# Shaping a minibinder against a bacterial nucleotide kinase

The target, a nucleotide kinase from the Terrabacteria group: MKNLIIVGGTMGVGKTATCRELQKILPRNVFLDGDWCWDMHPFVVTDETIAMVEGNITHLLNSFLACSEFENIIFCWVLHEQKILDNLIAKLNLDNYTTYSFSLVSNKQALSERLNRDISAGKRERDIIERSTARIPLYDELDTVKIDVSTISPADAAQRITEHMADVQANLANKK

The starting binder, 64 residues long: MTEEEFKRYFIERFPEFGFMARKIAEALIYIGDDEEKARKLLEFLQLDYLVEEIMEVYREYISR

Modelled complex:
């Protein structure tokens, strides 16, 4: 059984770094960062470029999934809504794959964002901090495994991902 | 502020964005004086919690 590993999270949370560490652990892998499909100059976002980028991501992932040389396909992107994650998965040929979906979550990013606003905006940031905290649960509602990266390194986060994968595989073996 | 100064300032201000910091700065430069389009870009990137801060820097750039 081959693996598809999906890593979501906000910009700046450490998705790419975590996936690079995961590449050091997992055998026979390939990694796609969805943001690489936006590596264009200028960086222009329109309905056409969105459709193009999504199509390119889907095409690349399906090419990796079909290639017999890989056992572990790693993909990261923001993936902040269940609909986005579901639409991506629906376009992939996952015959003979186990899919793991993770969300990296961090209070350091939320705190850093609030502190930056406090410096720029002064005392009014208390209300903004409360509204920002209300948006942090977006990832909590997703059907993903949450990894709190607030106090751990990308290498530690990658280790937790592999430990979760091993636990799932061990549970499947015990139930059979 | 020159284009290169804006890119450097933006990259240094938002180091947590990594690769995307440069791409966002370049996109804002390309958009030019269209603040509505700049705001839509930031909303697309899920940076709406930082919109006012980023737009402050952007407005300083386009006012040149």
């Amino acid at each position: 059984m081959k693996n598809l590993i999906i890593v979501g999270g906000t910009m700046g949370v450490g998705k790419t770094a975590t996936c690079r560490e995961l590449q050091k652990i997992l055998p026979r892998n390939v990694f796609l960062d969805g943001d690489w499909c936006w590596d264009m100059h200028p960086f222009v976002v329109t309905d056409e470029t969105i459709a193009m980028v999504e199509g390119n991501i889907t095409h690349l992932l399906n090419s990796f999934l079909a290639c017999s040389e890989f056992e572990n396909i790693i993909f990261c992107w923001v993936l902040h809504e269940q609909k986005i994650l579901d639409n991506l998965i629906a376009k992939l040929n996952l015959d003979n794959y186990t899919t793991y979906s993770f969300s990296l979550v961090s209070n350091k990013q939320a705190l850093s964002e609030r502190l930056n606003r406090d410096i720029s905006a002064g005392k009014r940031e208390r209300d903004i901090i409360e509204r920002s905290t209300a948006r942090i649960p977006l990832y909590d509602e997703l059907d993903t495994v949450k990894i709190d990266v607030s106090t751990i390194s990308p290498a530690d986060a990658a280790q937790r991902i592999t430990e979760h994968m091993a636990d799932v595989q061990a549970n499947l073996a015990n139930k059979k | 502020m020159t284009e290169e100064e804006f890119k450097r300032y933006f990259i240094e201000r938002f180091p947590e964005f990594g690769f995307m910091a440069r791409k966002i700065a370049e996109a804002l430069i390309y958009i030019g004086d269209d603040e509505e389009k700049a705001r839509k870009l930031l909303e697309f990137l899920q940076l709406d919690y930082l919109v006012e801060e980023i737009m402050e820097v952007y407005r300083e750039y386009i006012s040149r």

The binder's second and third helices lie against a largely hydrophobic patch formed by target Met11, Trp38, Phe43 and Val45, with Asp39 and His41 alongside. Its first helix meets target Met11 and Gly12, and the loop after helix 3 reaches target His80 and Arg135. All structures and binding changes here are computed, and none has been confirmed by measurement.

Mutations are always in the binder, and each step is built on and compared with the best design so far.

## Step 1: Lys23→Phe + Asp48→His + Tyr49→Ala

Lys23, in helix 2, forms a salt bridge with target Asp39, hydrogen-bonds to the Met40 backbone and touches Phe43. In the binder's loop, Asp48 pairs with target Arg135, which Tyr49 also touches.

In this variant, the binder's predicted hold is far weaker. No reliable pose emerges, though losing both salt bridges may contribute.

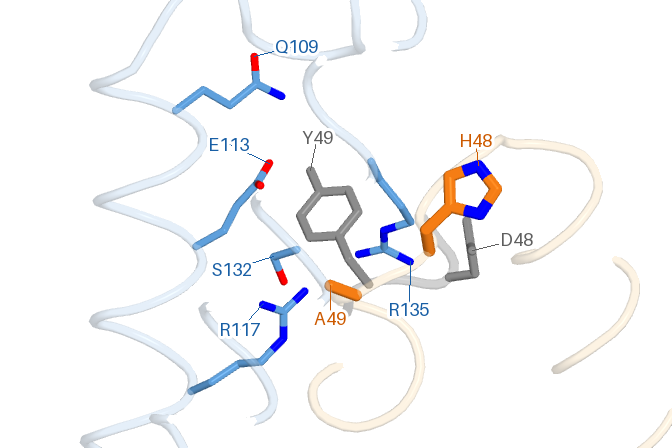
Tyr49→Ala + Asp48→His on the earlier pose near target Arg117 and Arg135, with old side chains gray, new ones orange and target residues blue. The close-ups each come from a single predicted structure, whose polar contacts are dashed; some don't hold up in repeat predictions, and the text doesn't count them.

## Step 2: Phe44→Tyr

Phe44, in helix 3, rests against target Trp38, Val45 and Ile50.

Predicted affinity decreases following this mutation. The added hydroxyl may be awkward among these nonpolar neighbors in this design, but the modelled complex is too uncertain to tell.

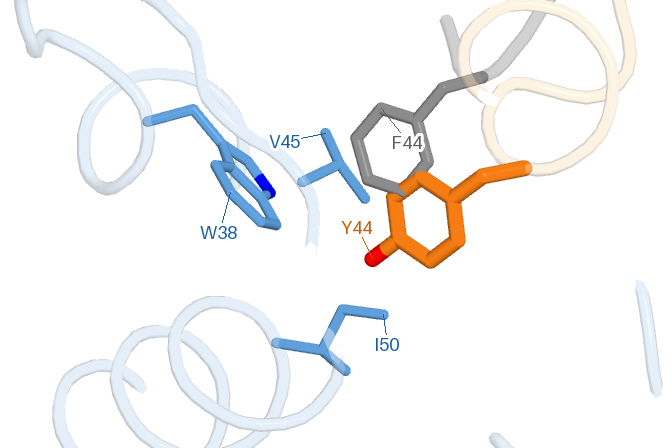
Phe44→Tyr beside target Trp38, Val45 and Ile50.

## Step 3: Ala27→Leu + Asp48→Gln + Tyr49→Asn

Ala27, in helix 2, sits against target Phe43, while binder Asp48 and Tyr49 engage target Arg135.

The computed consequence for complex formation is a large loss. Without a dependable pose, crowding at target Phe43 and a weaker grip on Arg135 remain guesses.

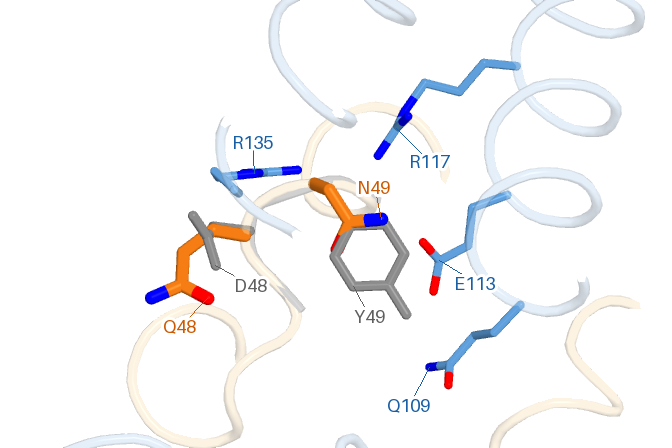
Tyr49→Asn + Asp48→Gln on the earlier pose near target Arg117 and Arg135.

## Step 4: Pro15→Ser + Lys23→Leu + Phe44→Tyr

Pro15, in helix 1, has no lasting target contact. Lys23 still pairs with target Asp39, and Phe44 lies against target Trp38, Val45 and Ile50.

This combination seems to enhance predicted affinity and becomes the best design so far. Leu23 contacts target Trp38, Asp39 and Phe43, binder Arg22 takes over the salt bridge, and Tyr44 keeps the old ring's partners. Leucine plausibly adds hydrophobic burial while arginine satisfies the charge. Since Tyr44 alone was unfavorable, the gain probably depends on one or both companion mutations.

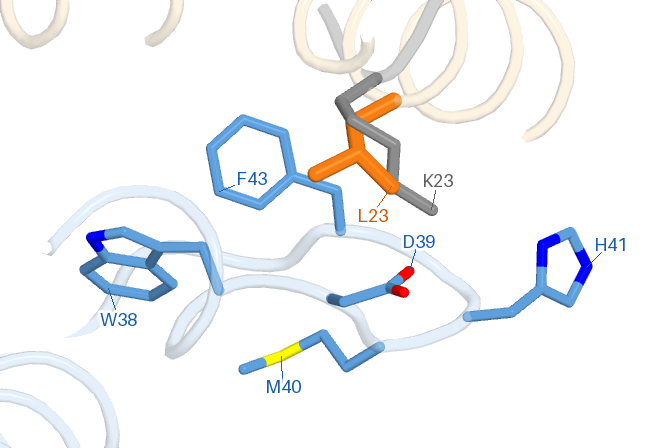
Lys23→Leu beside target Trp38, Asp39 and Phe43.

## Step 5: Met20→Val

Met20, in helix 2, lies among target Met11, Asp35 and Phe43.

Upon this mutation, the complex is predicted to form far less readily. Valine keeps target Met11 and Asp35 but loses Phe43. Its short, branched side chain probably cannot span the site, and it also suits a helix less well.

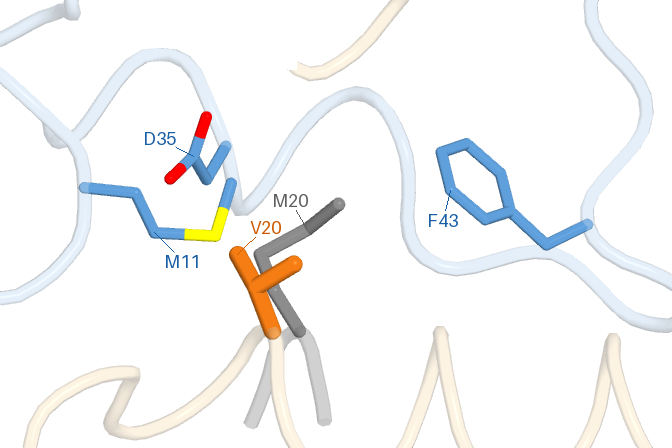
Met20→Val among target Met11, Asp35 and Phe43.

## Step 6: Tyr30→Trp + Tyr44→Asn + Leu47→Phe

Tyr30, in helix 2, touches target Pro42, and loop residue Leu47 touches target Met11. Tyr44 covers target Trp38, Val45 and Ile50.

Consider this trio, which greatly worsens modelled binding. Trp30 and Phe47 keep those partners. Asn44 hydrogen-bonds to the backbone of target Val45 but gives up Trp38 and Ile50, and binder Glu26 loses target His41. The missing ring at position 44 is a likely contributor.

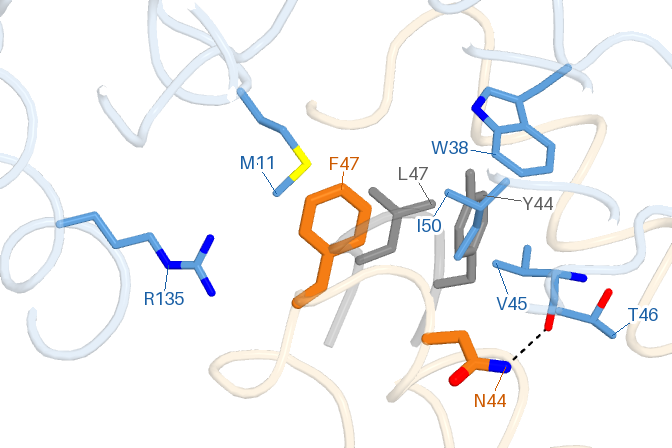
Tyr44→Asn + Leu47→Phe near target Met11, Trp38, Val45 and Ile50.

## Step 7: Ala27→Gly

The methyl group of Ala27 meets target Phe43.

In the glycine variant, the predicted hold is stronger, and the mutation is carried forward. Gly27 only grazes Phe43, while binder Leu41 gains contact with target Val45. Glycine usually costs helix stability, but here the extra room may let neighboring surfaces settle together.

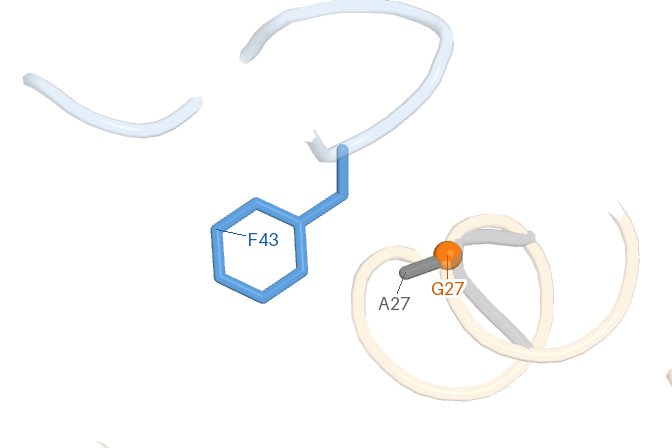
Ala27→Gly beside target Phe43, with the old binder laid onto the new pose.

## Step 8: Glu16→Ser

Glu16, in helix 1, lies against target Gly12.

Computed affinity is roughly maintained, and the mutation is not kept. Ser16 skims target Gly12, Arg114 and Leu115. Binder Tyr49 and Leu50 pick up target Arg131 and Leu115 respectively, while Phe17 loses target Gly12, so gains and losses may cancel.

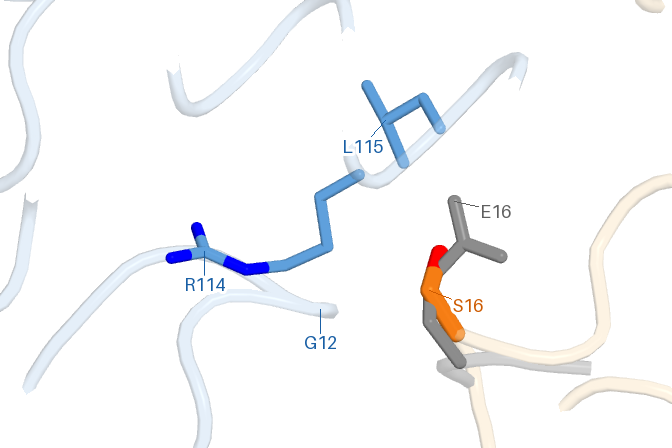
Glu16→Ser near target Gly12, Arg114 and Leu115.

## Step 9: Glu16→Tyr + Phe17→Leu + Gly27→Ala

Glu16 and Phe17 both touch target Gly12, and Phe17 also meets target Met11. Gly27 lies at the edge of contact with target Phe43.

The predicted consequence for binding is a loss. Tyr16 hydrogen-bonds to the backbone of target Gly12 and reaches Arg114 and Leu115, Leu17 keeps only target Met11, and Ala27 meets target Phe43 again. Undoing step 7 probably accounts for some of the decline.

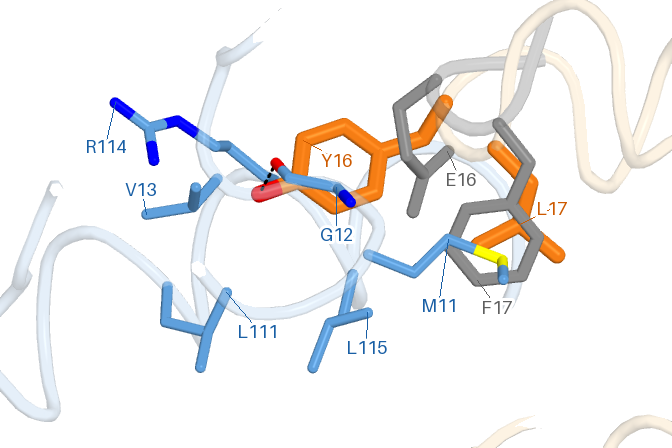
Glu16→Tyr + Phe17→Leu near target Met11, Gly12, Arg114 and Leu115.

## Step 10: Glu16→Ser + Gln46→Gly + Val51→Ile + Glu53→Asp

Glu16 touches target Gly12, and loop residue Gln46 contacts target Val78 and hydrogen-bonds to His80. In helix 4, Val51 has no regular target partner, while Glu53 touches target Ile128.

Together these seem to enhance computed affinity, and all are kept. The new residues make little or no target contact, but the binder shifts: Tyr49 leaves target Arg135 for Thr10, Leu111 and Ile136. Glycine may free the loop to seat this ring, although its effect is not isolated.

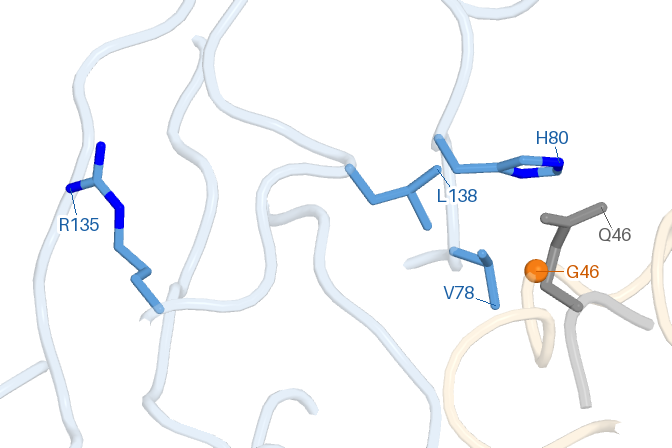
Gln46→Gly near target Val78, His80, Arg135 and Leu138.

## Step 11: Phe14→Gly + Ile24→Leu + Tyr30→Ile

Phe14, in helix 1, brushes target Leu115. In helix 2, Ile24 meets target Met11, and Tyr30 covers target Pro42 and Val44.

With these mutations, the complex is expected to form far less readily, and the binder cannot be placed with confidence. Glycine might destabilize helix 1, or the other replacements might fit poorly.

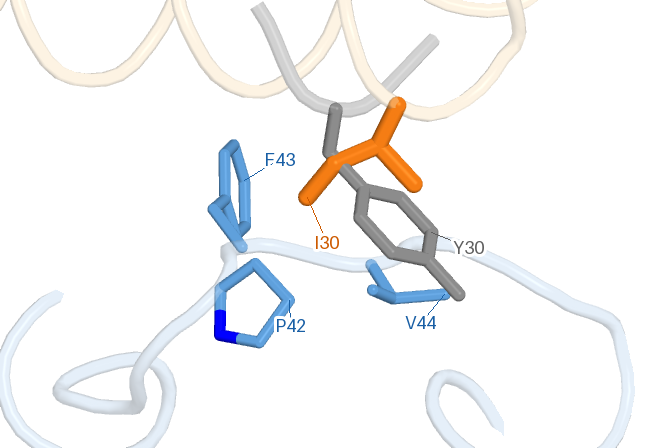
Tyr30→Ile on the earlier pose beside target Pro42, Phe43 and Val44.

## Step 12: Phe17→Gln + Arg22→Tyr + Tyr49→Trp

Phe17 now contacts target Met11 and Leu115, and Arg22 pairs with target Asp39. Tyr49 sits against target Thr10, Leu111 and Ile136 and hydrogen-bonds to the Met11 backbone.

This set sharply worsens predicted binding. Trp49 stays well packed and hydrogen-bonds to target Thr10, but Gln17 and Tyr22 hardly reach the target. Losing hydrophobic cover and the salt bridge probably outweighs anything tryptophan offers.

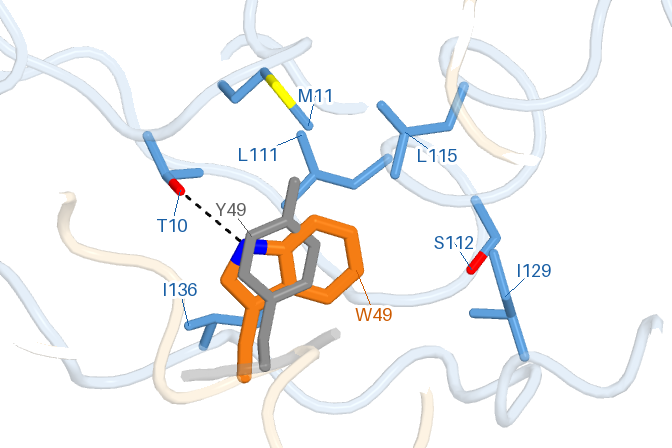
Tyr49→Trp among target Thr10, Leu111, Leu115 and Ile136.

## Step 13: Phe17→Glu + Asp53→Asn + Glu56→Asp

Phe17 bridges target Met11 and Leu115. In helix 4, Asp53 has no persistent target contact, and Glu56 just reaches target Lys123.

In this variant, the modelled hold is far weaker. Glu17 touches target Met11 and hydrogen-bonds to the Gly12 backbone but loses Leu115, and binder Met20, Leu23 and Leu45 also shed contacts. Asn53 and Asp56 stay clear of the target, so a charge in the ring's hydrophobic seat is the likeliest cause.

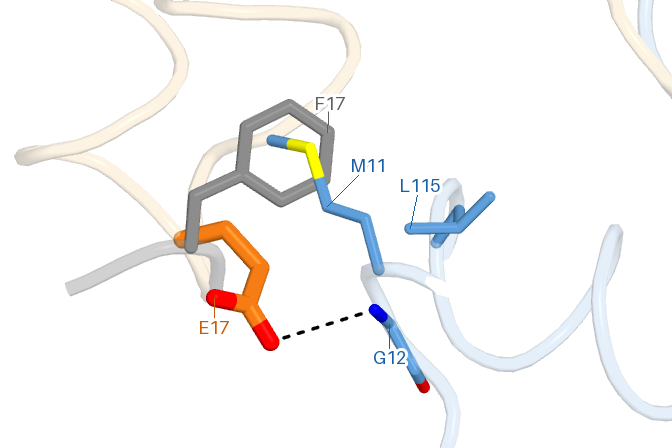
Phe17→Glu beside target Met11, Gly12 and Leu115.

## Step 14: Arg22→Tyr + Leu45→Phe + Tyr49→Glu

Arg22 pairs with target Asp39, Leu45 in helix 3 touches target Met11 and Phe43, and Tyr49 lies by target Thr10 and Leu111.

Predicted affinity decreases. Phe45 adds target Trp38 and Val45 to its partners, but Tyr22 disengages and Glu49 trades tyrosine's site for target Arg135. The extra packing apparently cannot repay those losses.

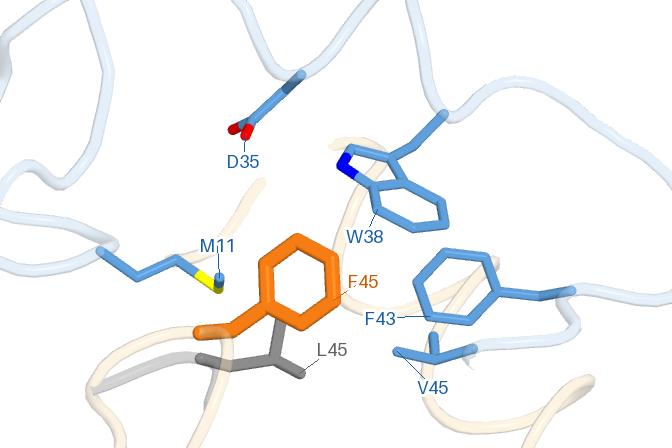
Leu45→Phe among target Met11, Trp38, Phe43 and Val45.

## Step 15: Gly27→Tyr + Leu41→Gln + Tyr44→Asn + Tyr49→Asp

Gly27 faces target Phe43, and Leu41 in helix 3 touches target Phe43 and Val45. Tyr44 and Tyr49 occupy their sites by target Trp38 and Leu111 respectively.

The computed consequence for binding is a large loss. Tyr27 contacts target Phe43 and Gln41 hydrogen-bonds to that residue's backbone, but Asn44 scarcely meets target Val45, and Asp49 moves to target Arg131. Lost hydrophobic packing and added bulk at position 27 may both contribute.

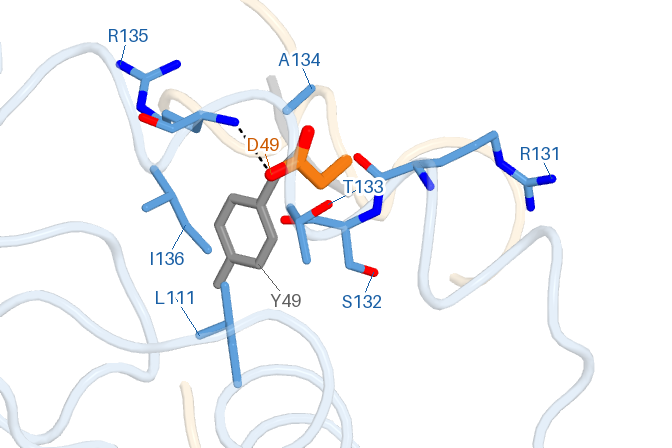
Tyr49→Asp near target Leu111, Arg131 and Ile136.

## Step 16: Phe19→Met + Leu50→Val + Glu56→Asp

Phe19, in helix 2, lies against target Asp35, Trp36 and Asp39. Loop residue Leu50 touches target Leu115, and Glu56 grazes target Lys123.

These mutations seem to enhance predicted affinity and are kept. Met19 and Val50 retain the same partners, and Asp56 has no stable one, so the contacts do not explain the gain.

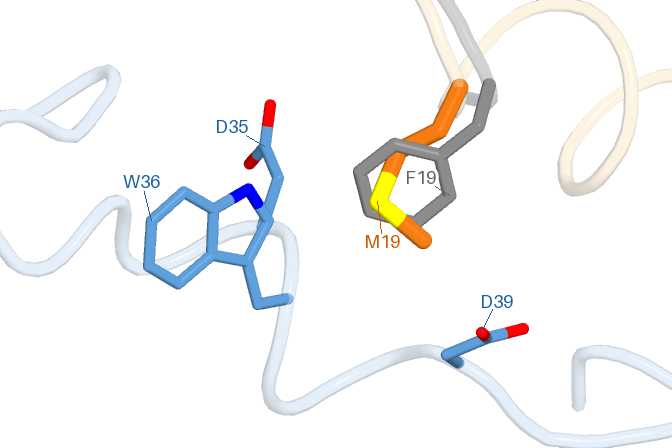
Phe19→Met beside target Asp35, Trp36 and Asp39.

## What this target wants from a binder

The best design overall combines steps 4, 7, 10 and 16 and is predicted to bind far better than the start, with a confidently modelled interface.

Its sequence: MTEEEFKRYFIERFSSFGMMARLIAEGLIYIGDDEEKARKLLEYLGLDYVIEDIMDVYREYISR

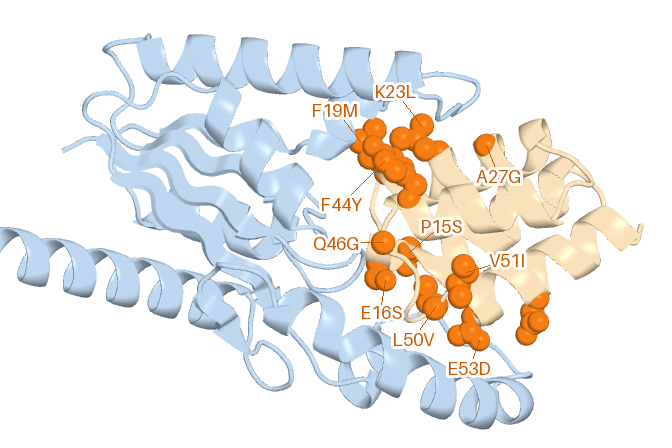
The final complex, with the target pale blue, the binder pale orange and side chains that differ from the start as orange spheres.

The predictions favor a hydrophobic face over target Met11, Trp38, Phe43 and Val45, supplied by binder Phe17, Met20, Leu23, Ile24, Leu41, Tyr44, Leu45 and Leu47. Single mutations give the clearest preferences: long, flexible methionine over valine at position 20, and glycine over alanine at 27.

Combined mutations suggest keeping aromatic rings at binder positions 17 and 44, and a tyrosine at 49 on a flexible loop that can reach target Thr10 and Leu111. Around this face, the favored design pairs binder Arg22 with target Asp39, Glu26 with target His41, and Asp53 with target Arg131.

The predictions disfavor shortening position 20 or enlarging 27. Variants that put acidic or amide side chains at 17, 44 or 49, or remove the positive partner of target Asp39 without replacing it, also fare poorly, though always alongside other mutations. In these models, a new hydrogen bond seldom appears to make up for lost hydrophobic packing.